The target was the ribosomal silencing factor RsfS from a Tissierellia bacterium. Its binding site was a hydrophobic patch of strand and helix residues, bordered by polar loops.

Target sequence: MNSNDIARLMMKKLKERQGEDLLAYDISTASLGADVLVIATGRNTRHASALADELAELGRDSGLTLASREGRASGGWILLDFESIIVNVLDPQNRDYYALERLWKEYPLLDESSQY

Starting minibinder, 92 residues: SRREERLEELREREEELREKYQPELEELLEEIRRLQAKLKEEGIDPAEREELKKSARSFFRKFVRVASEFAEELQEILEEEEEEEEEEEEEE

The two are predicted to dock like this:
Amino acid sequence: MNSNDIARLMMKKLKERQGEDLLAYDISTASLGADVLVIATGRNTRHASALADELAELGRDSGLTLASREGRASGGWILLDFESIIVNVLDPQNRDYYALERLWKEYPLLDESSQY
Amino acid sequence: SRREERLEELREREEELREKYQPELEELLEEIRRLQAKLKEEGIDPAEREELKKSARSFFRKFVRVASEFAEELQEILEEEEEEEEEEEEEE
Repeated sequence: MNSNDIARLMMKKLKERQGEDLLAYDISTASLGADVLVIATGRNTRHASALADELAELGRDSGLTLASREGRASGGWILLDFESIIVNVLDPQNRDYYALERLWKEYPLLDESSQY
Repeated sequence: SRREERLEELREREEELREKYQPELEELLEEIRRLQAKLKEEGIDPAEREELKKSARSFFRKFVRVASEFAEELQEILEEEEEEEEEEEEEE
């Protein structure tokens, strides 16, 4: 299963668990040395942490190695580095404040279903 | 008044946290942007490109860690202030 397929499974899981503002960028040509960057918003800090835990489990079950996990559960921004896939789960305040997607806006979305 | 003093202290604590974290966050974000711009340049040696990607990734991970610490410490201040207000209201 390639990185794009695993990222799509992650996006499906995020949607099932009611994650919001879901984005997956194809960054295979970009600055991070990964194929996909996933951004999701939880309803609050606890939900964001729960989503991150679900994705850590899904990545492990898909055969990925979790190289690092950054951010504290109560800090409202968790990064999971699976090497080929980088996942960011934020609470709404951090999502709005940092506008993380601006760093990656020039890269194509993995799935172009528009929610504009 | 006592409430005015607490609000002043809260603002000072928040400002101290901002002074502690903002310079590092701004520096990390600027480095990420600079590396992304450099990776768009033509003629970069493949080995150099790989090293630039590693650096950008490392800065990005650190940025998230620091931003999360800042957010957590700010939340702790707000929770302490809420507890103090509840205790004062109960004393009446």

Binder helix 2 laid F60, F63, V64 and A67 across the patch, which included target L32, W77, L79 and Y98. Charged residues on the same helix paired with target E70, R72 and D81, while helix 1 touched target S31, Y97 and E106.

All structures and outcomes were computed, not measured, with each effect judged by comparing how predicted interfaces scored. Each round edited the best design so far, called the reference.

## Round 1

With A56→V/R57→F/V64→L, predicted affinity decreased. Binder R57 had formed a salt bridge with target D81 and hydrogen bonds to the backbone of target L32, G33 and E83. Phenylalanine can supply neither, a plausible cost, but the variant could not be placed reliably and the other edits may have contributed.

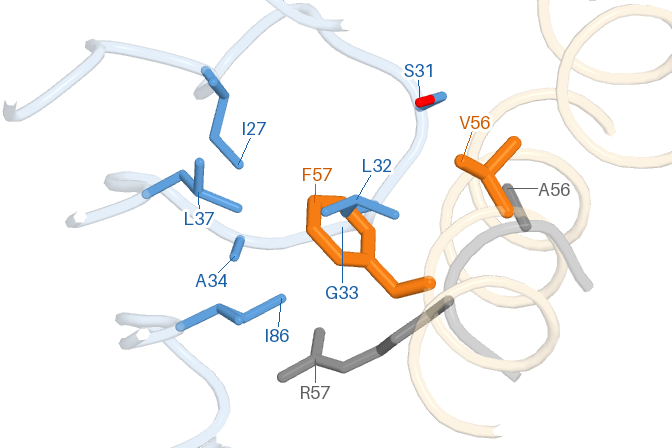
R57→F/A56→V laid onto the reference pose near target S31, L32 and G33, with old side chains gray, new ones orange and target residues blue. Throughout, dashed lines are the polar contacts of just the one model drawn; only those that persist from model to model count as bonds in the text.

## Round 2

L39→K/S68→V was predicted to diminish binding. Binder L39 had rested against target S31, and binder S68 had hydrogen-bonded to the backbone of target R72. Losing the serine hydroxyl may have mattered, though there was no dependable pose to confirm it.

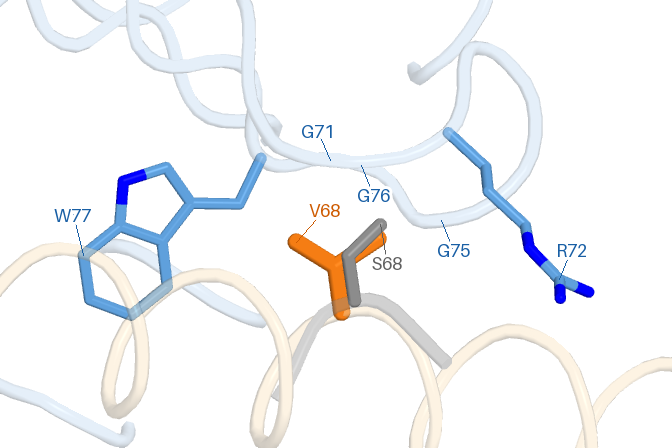
Binder S68→V overlaid on the reference pose, beside target G71, R72 and W77.

## Round 3

After F60→K, the modelled interface deteriorated sharply. Binder F60 had sat among target L32, L37, L79 and L100. The variant's placement was uncertain, but burying a charge among leucines was probably costly.

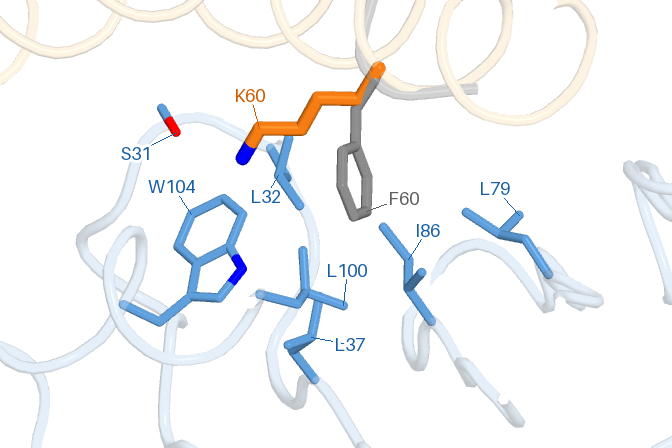
F60→K superimposed on the reference pose, among target L32, L37, L79 and L100.

## Round 4

K40→N/F60→Q/R61→N greatly decreased predicted affinity, and no convincing pose emerged. Neutral amides replaced the ring of binder F60 and the charges that had linked binder K40 to target E106 and binder R61 to target D81. Any of these losses could have contributed.

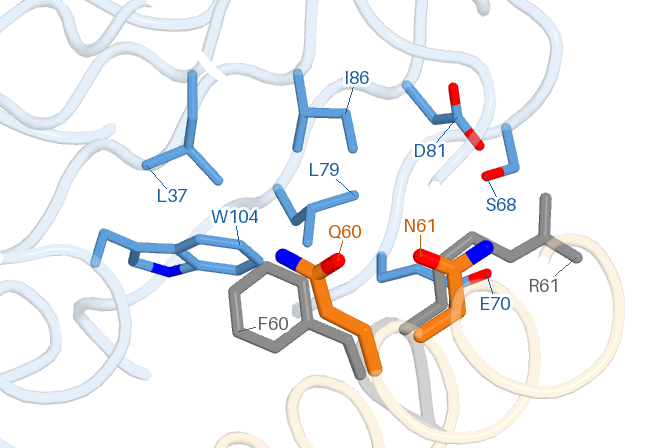
F60→Q/R61→N with target L37, E70, L79 and D81.

## Round 5

F60→M/V64→L was predicted to diminish binding severely. Both binder positions had contacted target L79, and V64 also target W77. The variant had no reliable pose although both replacements were hydrophobic, which suggested that shape mattered here too.

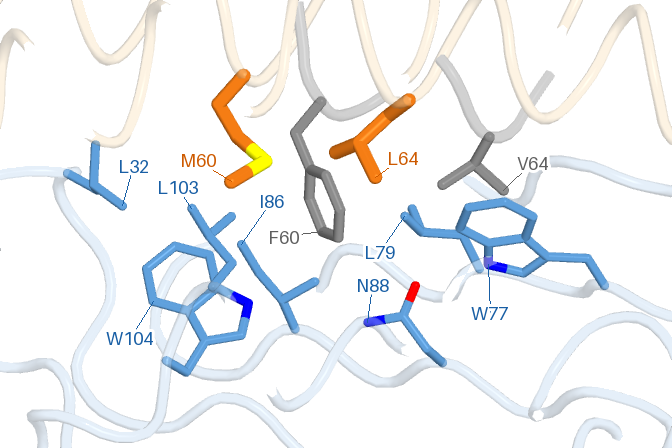
F60→M/V64→L near target L32, W77, L79 and W104.

## Round 6

With A67→G, the modelled interface improved greatly, and the variant became the reference. Binder A67 had lain against target W77 and Y98, whereas glycine made a backbone hydrogen bond to Y98. Binder F70 also gained contact with target Y97, while binder F60 lost target L100. Removing the methyl group probably let the helix backbone approach the target's aromatic rings more closely.

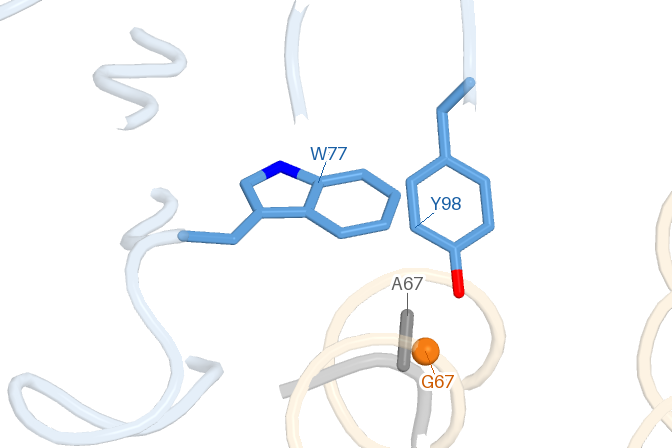
A67→G beside target W77 and Y98.

## Round 7

Predicted affinity decreased with L35→Q/L39→E/A56→Q. Binder position 35 still had no stable partner, and position 39 shifted from target S31 to A30. Binder Q56 hydrogen-bonded to the backbone of target L32, which alanine had only grazed, but binder F60 lost target L37. The new bond apparently did not make up for the other changes.

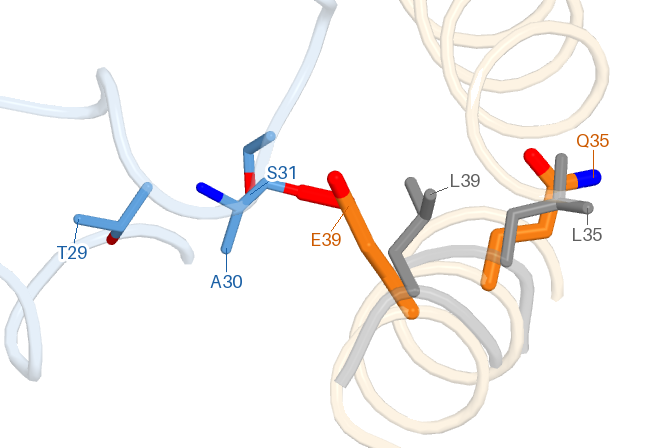
L39→E/L35→Q near target T29, A30 and S31.

## Round 8

R61→T/E72→Q made the modelled interface deteriorate markedly and left the pose unresolved. Binder R61 had paired with target D81, and binder E72 with target R72. Losing both salt bridges was a likely cause, though their shares could not be separated.

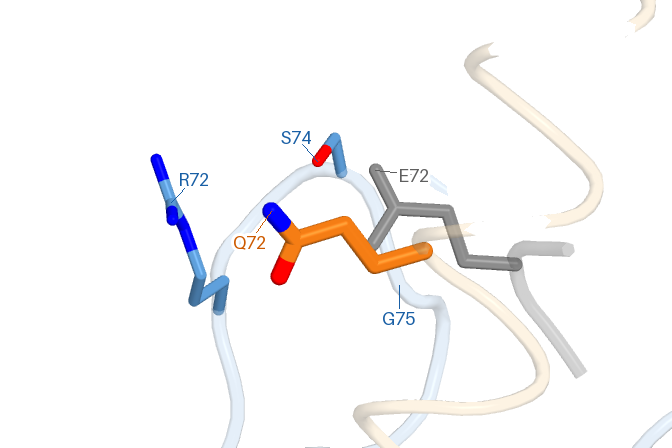
Binder E72→Q with target R72, S74 and G75.

## Round 9

A56→S was predicted to diminish binding. Where alanine had brushed target L32, serine hydrogen-bonded to target S31. Farther along the helix, binder E72 gained packing against target R72, but binder F70 lost target Y97. A hydroxyl must shed water to bond at an interface, and that exchange may not have paid here.

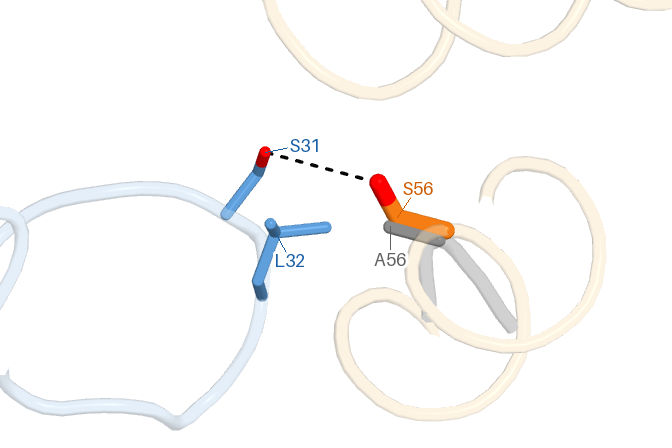
A56→S beside target S31 and L32.

## Round 10

L35→R/L39→Y/R61→K increased predicted affinity, and all three edits were carried forward. On helix 1, R35 just reached target S31, and Y39 covered target A30 as well as S31. Binder K61 kept arginine's contacts with target E70 and D81 and added a hydrogen bond to target S68. Broader loop coverage and the extra bond could both have helped, but no edit was tested alone.

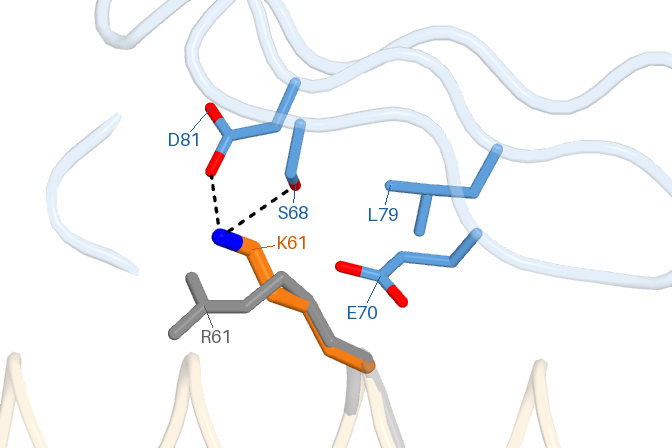
R61→K among target S68, E70, L79 and D81.

## Round 11

With V64→L alone, predicted affinity decreased steeply, and the binder could not be placed with confidence. Binder V64 had fitted against target E70, W77 and L79, where the longer leucine probably lacked room. The same edit may therefore have contributed to the losses in rounds 1 and 5.

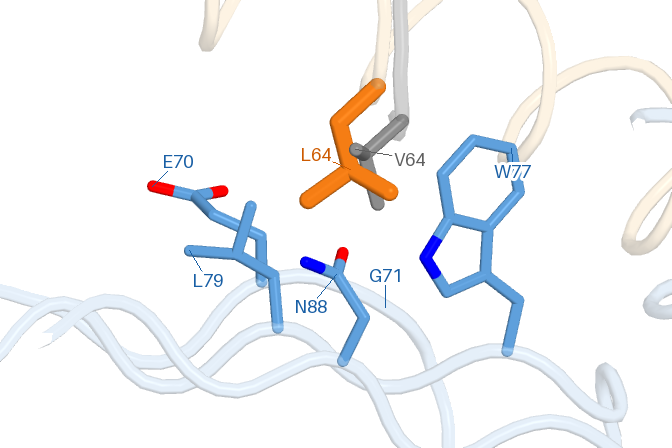
V64→L facing target E70, W77 and L79.

## Round 12

L78→V left predicted affinity essentially unchanged and was not kept. Neither side chain at this helix 2 position made lasting contact with the target, consistent with a location outside the interface.

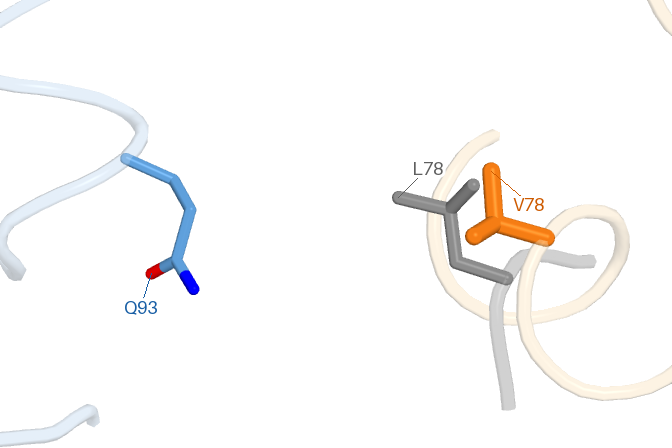
Binder L78→V shown with target Q93.

## Round 13

The modelled interface deteriorated greatly with F70→L/A71→P. Binder L70 lost the contact that phenylalanine had made with target Y97, while binder P71 settled against target G75, which alanine had scarcely touched. Proline lacks the backbone hydrogen that a helix uses for bonding, so helix strain, the missing ring or both may have been responsible.

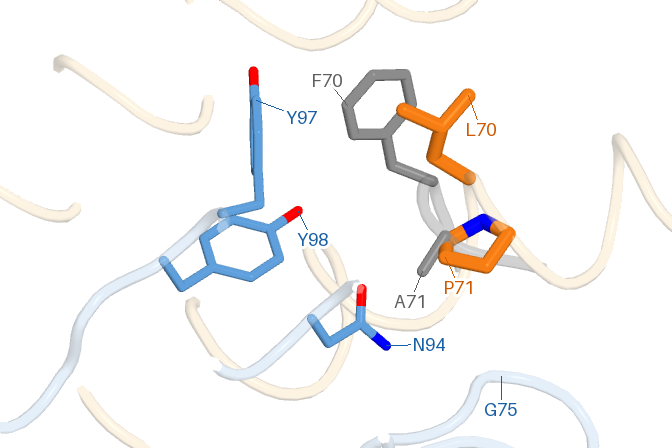
A71→P/F70→L near target G75, N94, Y97 and Y98.

## Round 14

R65→N/F70→Y/A71→L made little difference to predicted binding, so the reference stayed. Binder L71 reached target Q93, N94, Y97 and Y98, and binder Y70 retained target Y97. However, binder N65 traded a salt bridge with target E70 for hydrogen bonds, and binder V64, S68 and E69 each lost some packing along that target loop. Gains and losses may have cancelled.

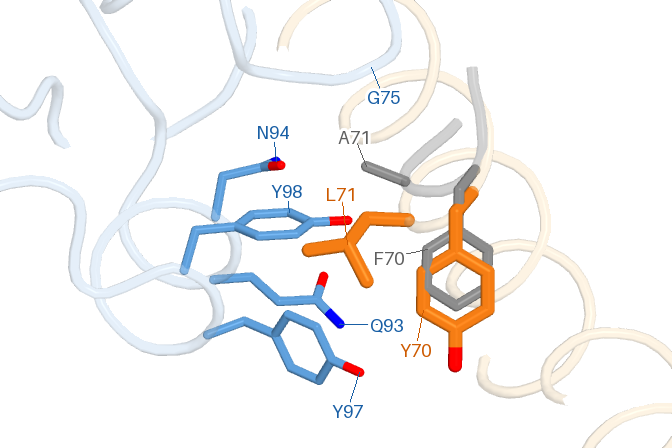
A71→L/F70→Y with target Q93, N94, Y97 and Y98.

## Round 15

Predicted affinity held about level with Y39→F/E72→D, and the edits were not adopted. Binder F39 still covered target A30 and S31, and binder D72 preserved the salt bridge to target R72 and hydrogen bond to target S74. The tyrosine hydroxyl and the length of the acid both seemed unimportant.

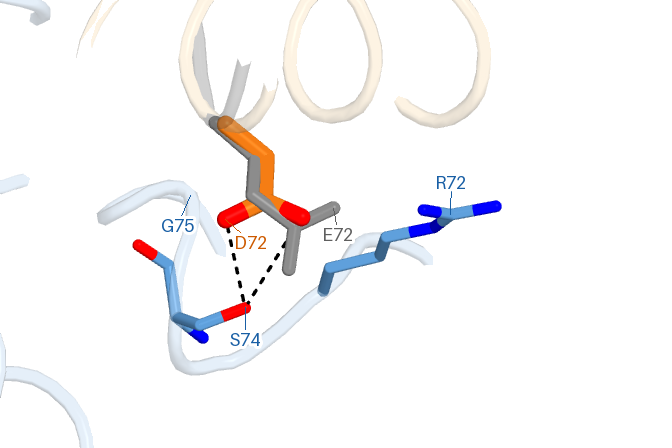
Binder E72→D beside target R72, S74 and G75.

## Round 16

V64→F was predicted to diminish binding strongly. The ring kept valine's partners and added target G71 and I78. Elsewhere, binder Q22 lost its hydrogen bond to target Y97, and binder Y39 and A56 lost target A30 and S31, respectively. As with leucine, excess bulk was the likely problem, here perhaps levering other parts of the binder away.

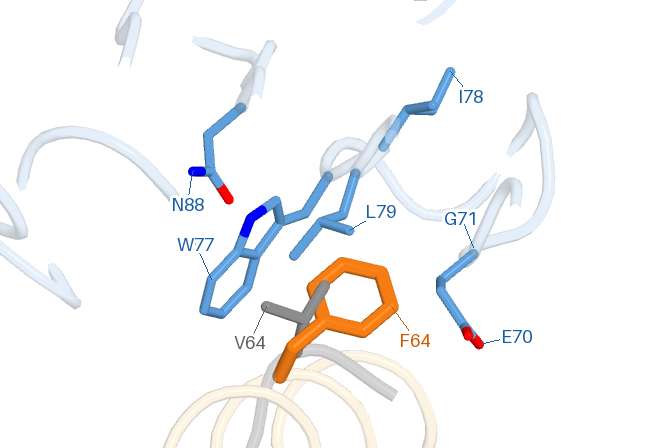
V64→F among target E70, G71, W77, I78 and L79.

## Round 17

After Q36→L, predicted affinity was about the same, and the reference was retained. On helix 1, glutamine had skimmed target S31, L103 and W104, whereas leucine leaned on W104. That hydrophobic contact seemed to bring no net benefit.

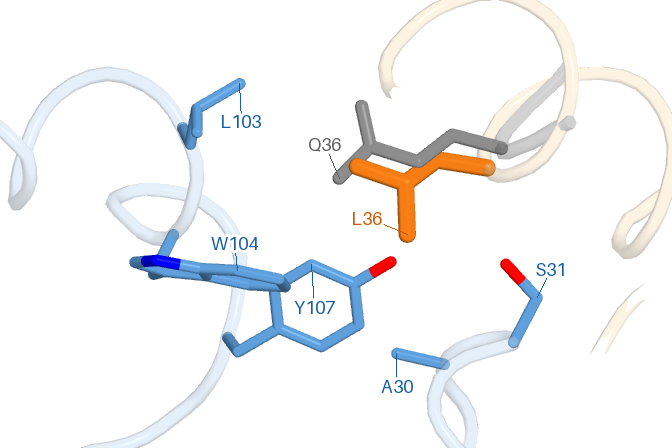
Q36→L near target S31, L103 and W104.

## Round 18

Binder S68→N decreased predicted affinity. Serine had touched target G71 and hydrogen-bonded to the backbone of target R72. Asparagine bonded to the backbone of target W77 instead, and binder E69 lost its packing against target R72. Together with round 2, this suggested that a small hydroxyl side chain suited this loop.

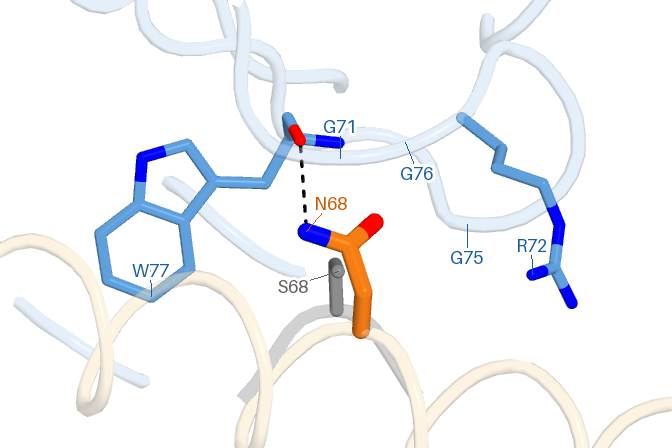
Binder S68→N with target G71, R72, G75 and W77.

## Round 19

F60→Y/F63→W was predicted to boost binding, and the variant became the reference. Binder Y60 kept phenylalanine's contacts with target L32, L79 and W104 and added a hydrogen bond to target N88. Binder W63 retained target W77 and Y98 and extended to target L100 and L103. Both edits preserved an aromatic ring while reaching new partners, so either or both could explain the gain.

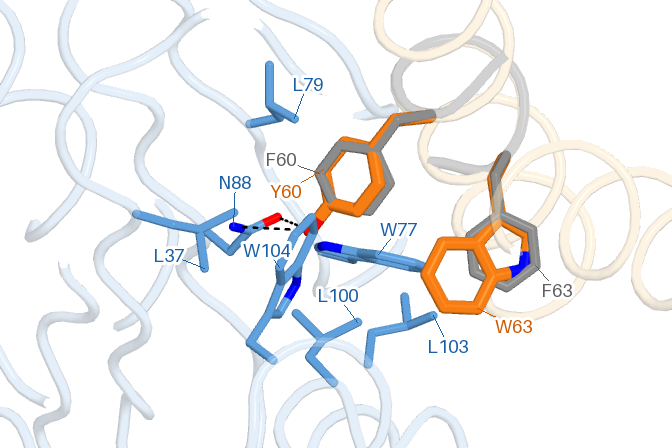
F60→Y/F63→W among target W77, L79, N88, L100, L103 and W104.

## The resulting design

The best design overall came from round 19: SRREERLEELREREEELREKYQPELEELLEEIRRRQAKYKEEGIDPAEREELKKSARSFYKKWVRVGSEFAEELQEILEEEEEEEEEEEEEE

It carried L35→R/L39→Y/F60→Y/R61→K/F63→W/A67→G. Its interface was modelled with confidence, and its predicted affinity was far above that of the starting design.

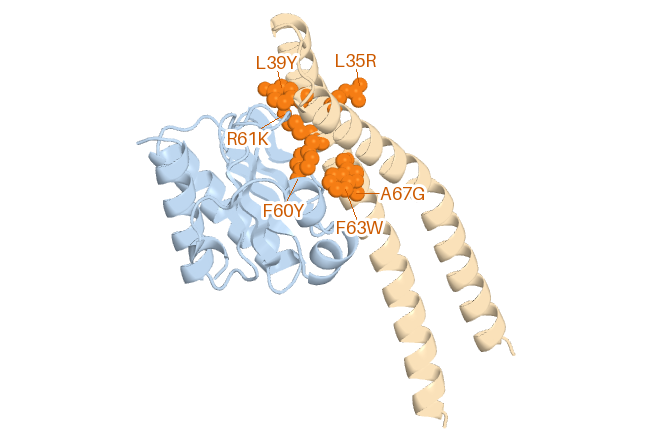
The whole final complex, with the target pale blue, the binder pale orange and side chains that differ from the start as orange spheres.

## What the predictions favored

The predictions favored a binder helix that combined large rings with small residues over the target's hydrophobic patch. Aromatics suited binder positions 60 and 63, the best pair tried being a tyrosine reaching target N88 and a tryptophan spanning target W77, Y98, L100 and L103. Beside them, the binder did best with compact valine at 64, glycine at 67 against target Y98, and serine at 68. Glycine gave the only gain traceable to a single edit.

Around this core, the favored designs matched the target's charges: binder R57 and K61 faced target D81, binder R65 faced target E70, and acids at binder 69 and 72 faced target R72. They also had alanine at binder 56 and aromatic rings at 39 and 70, covering target A30 and S31 on one side and target Y97 on the other.

The predictions argued against lysine at binder 60, larger residues at 64, serine at 56 and asparagine at 68. On the less direct evidence of combined edits, they also disfavored removing the charges at 57, 61 and 72, or placing proline at 71 while losing the ring at 70. An added contact tended not to help when established ones were lost in exchange, unless, as with glycine at 67, it appeared to let the binder sit closer.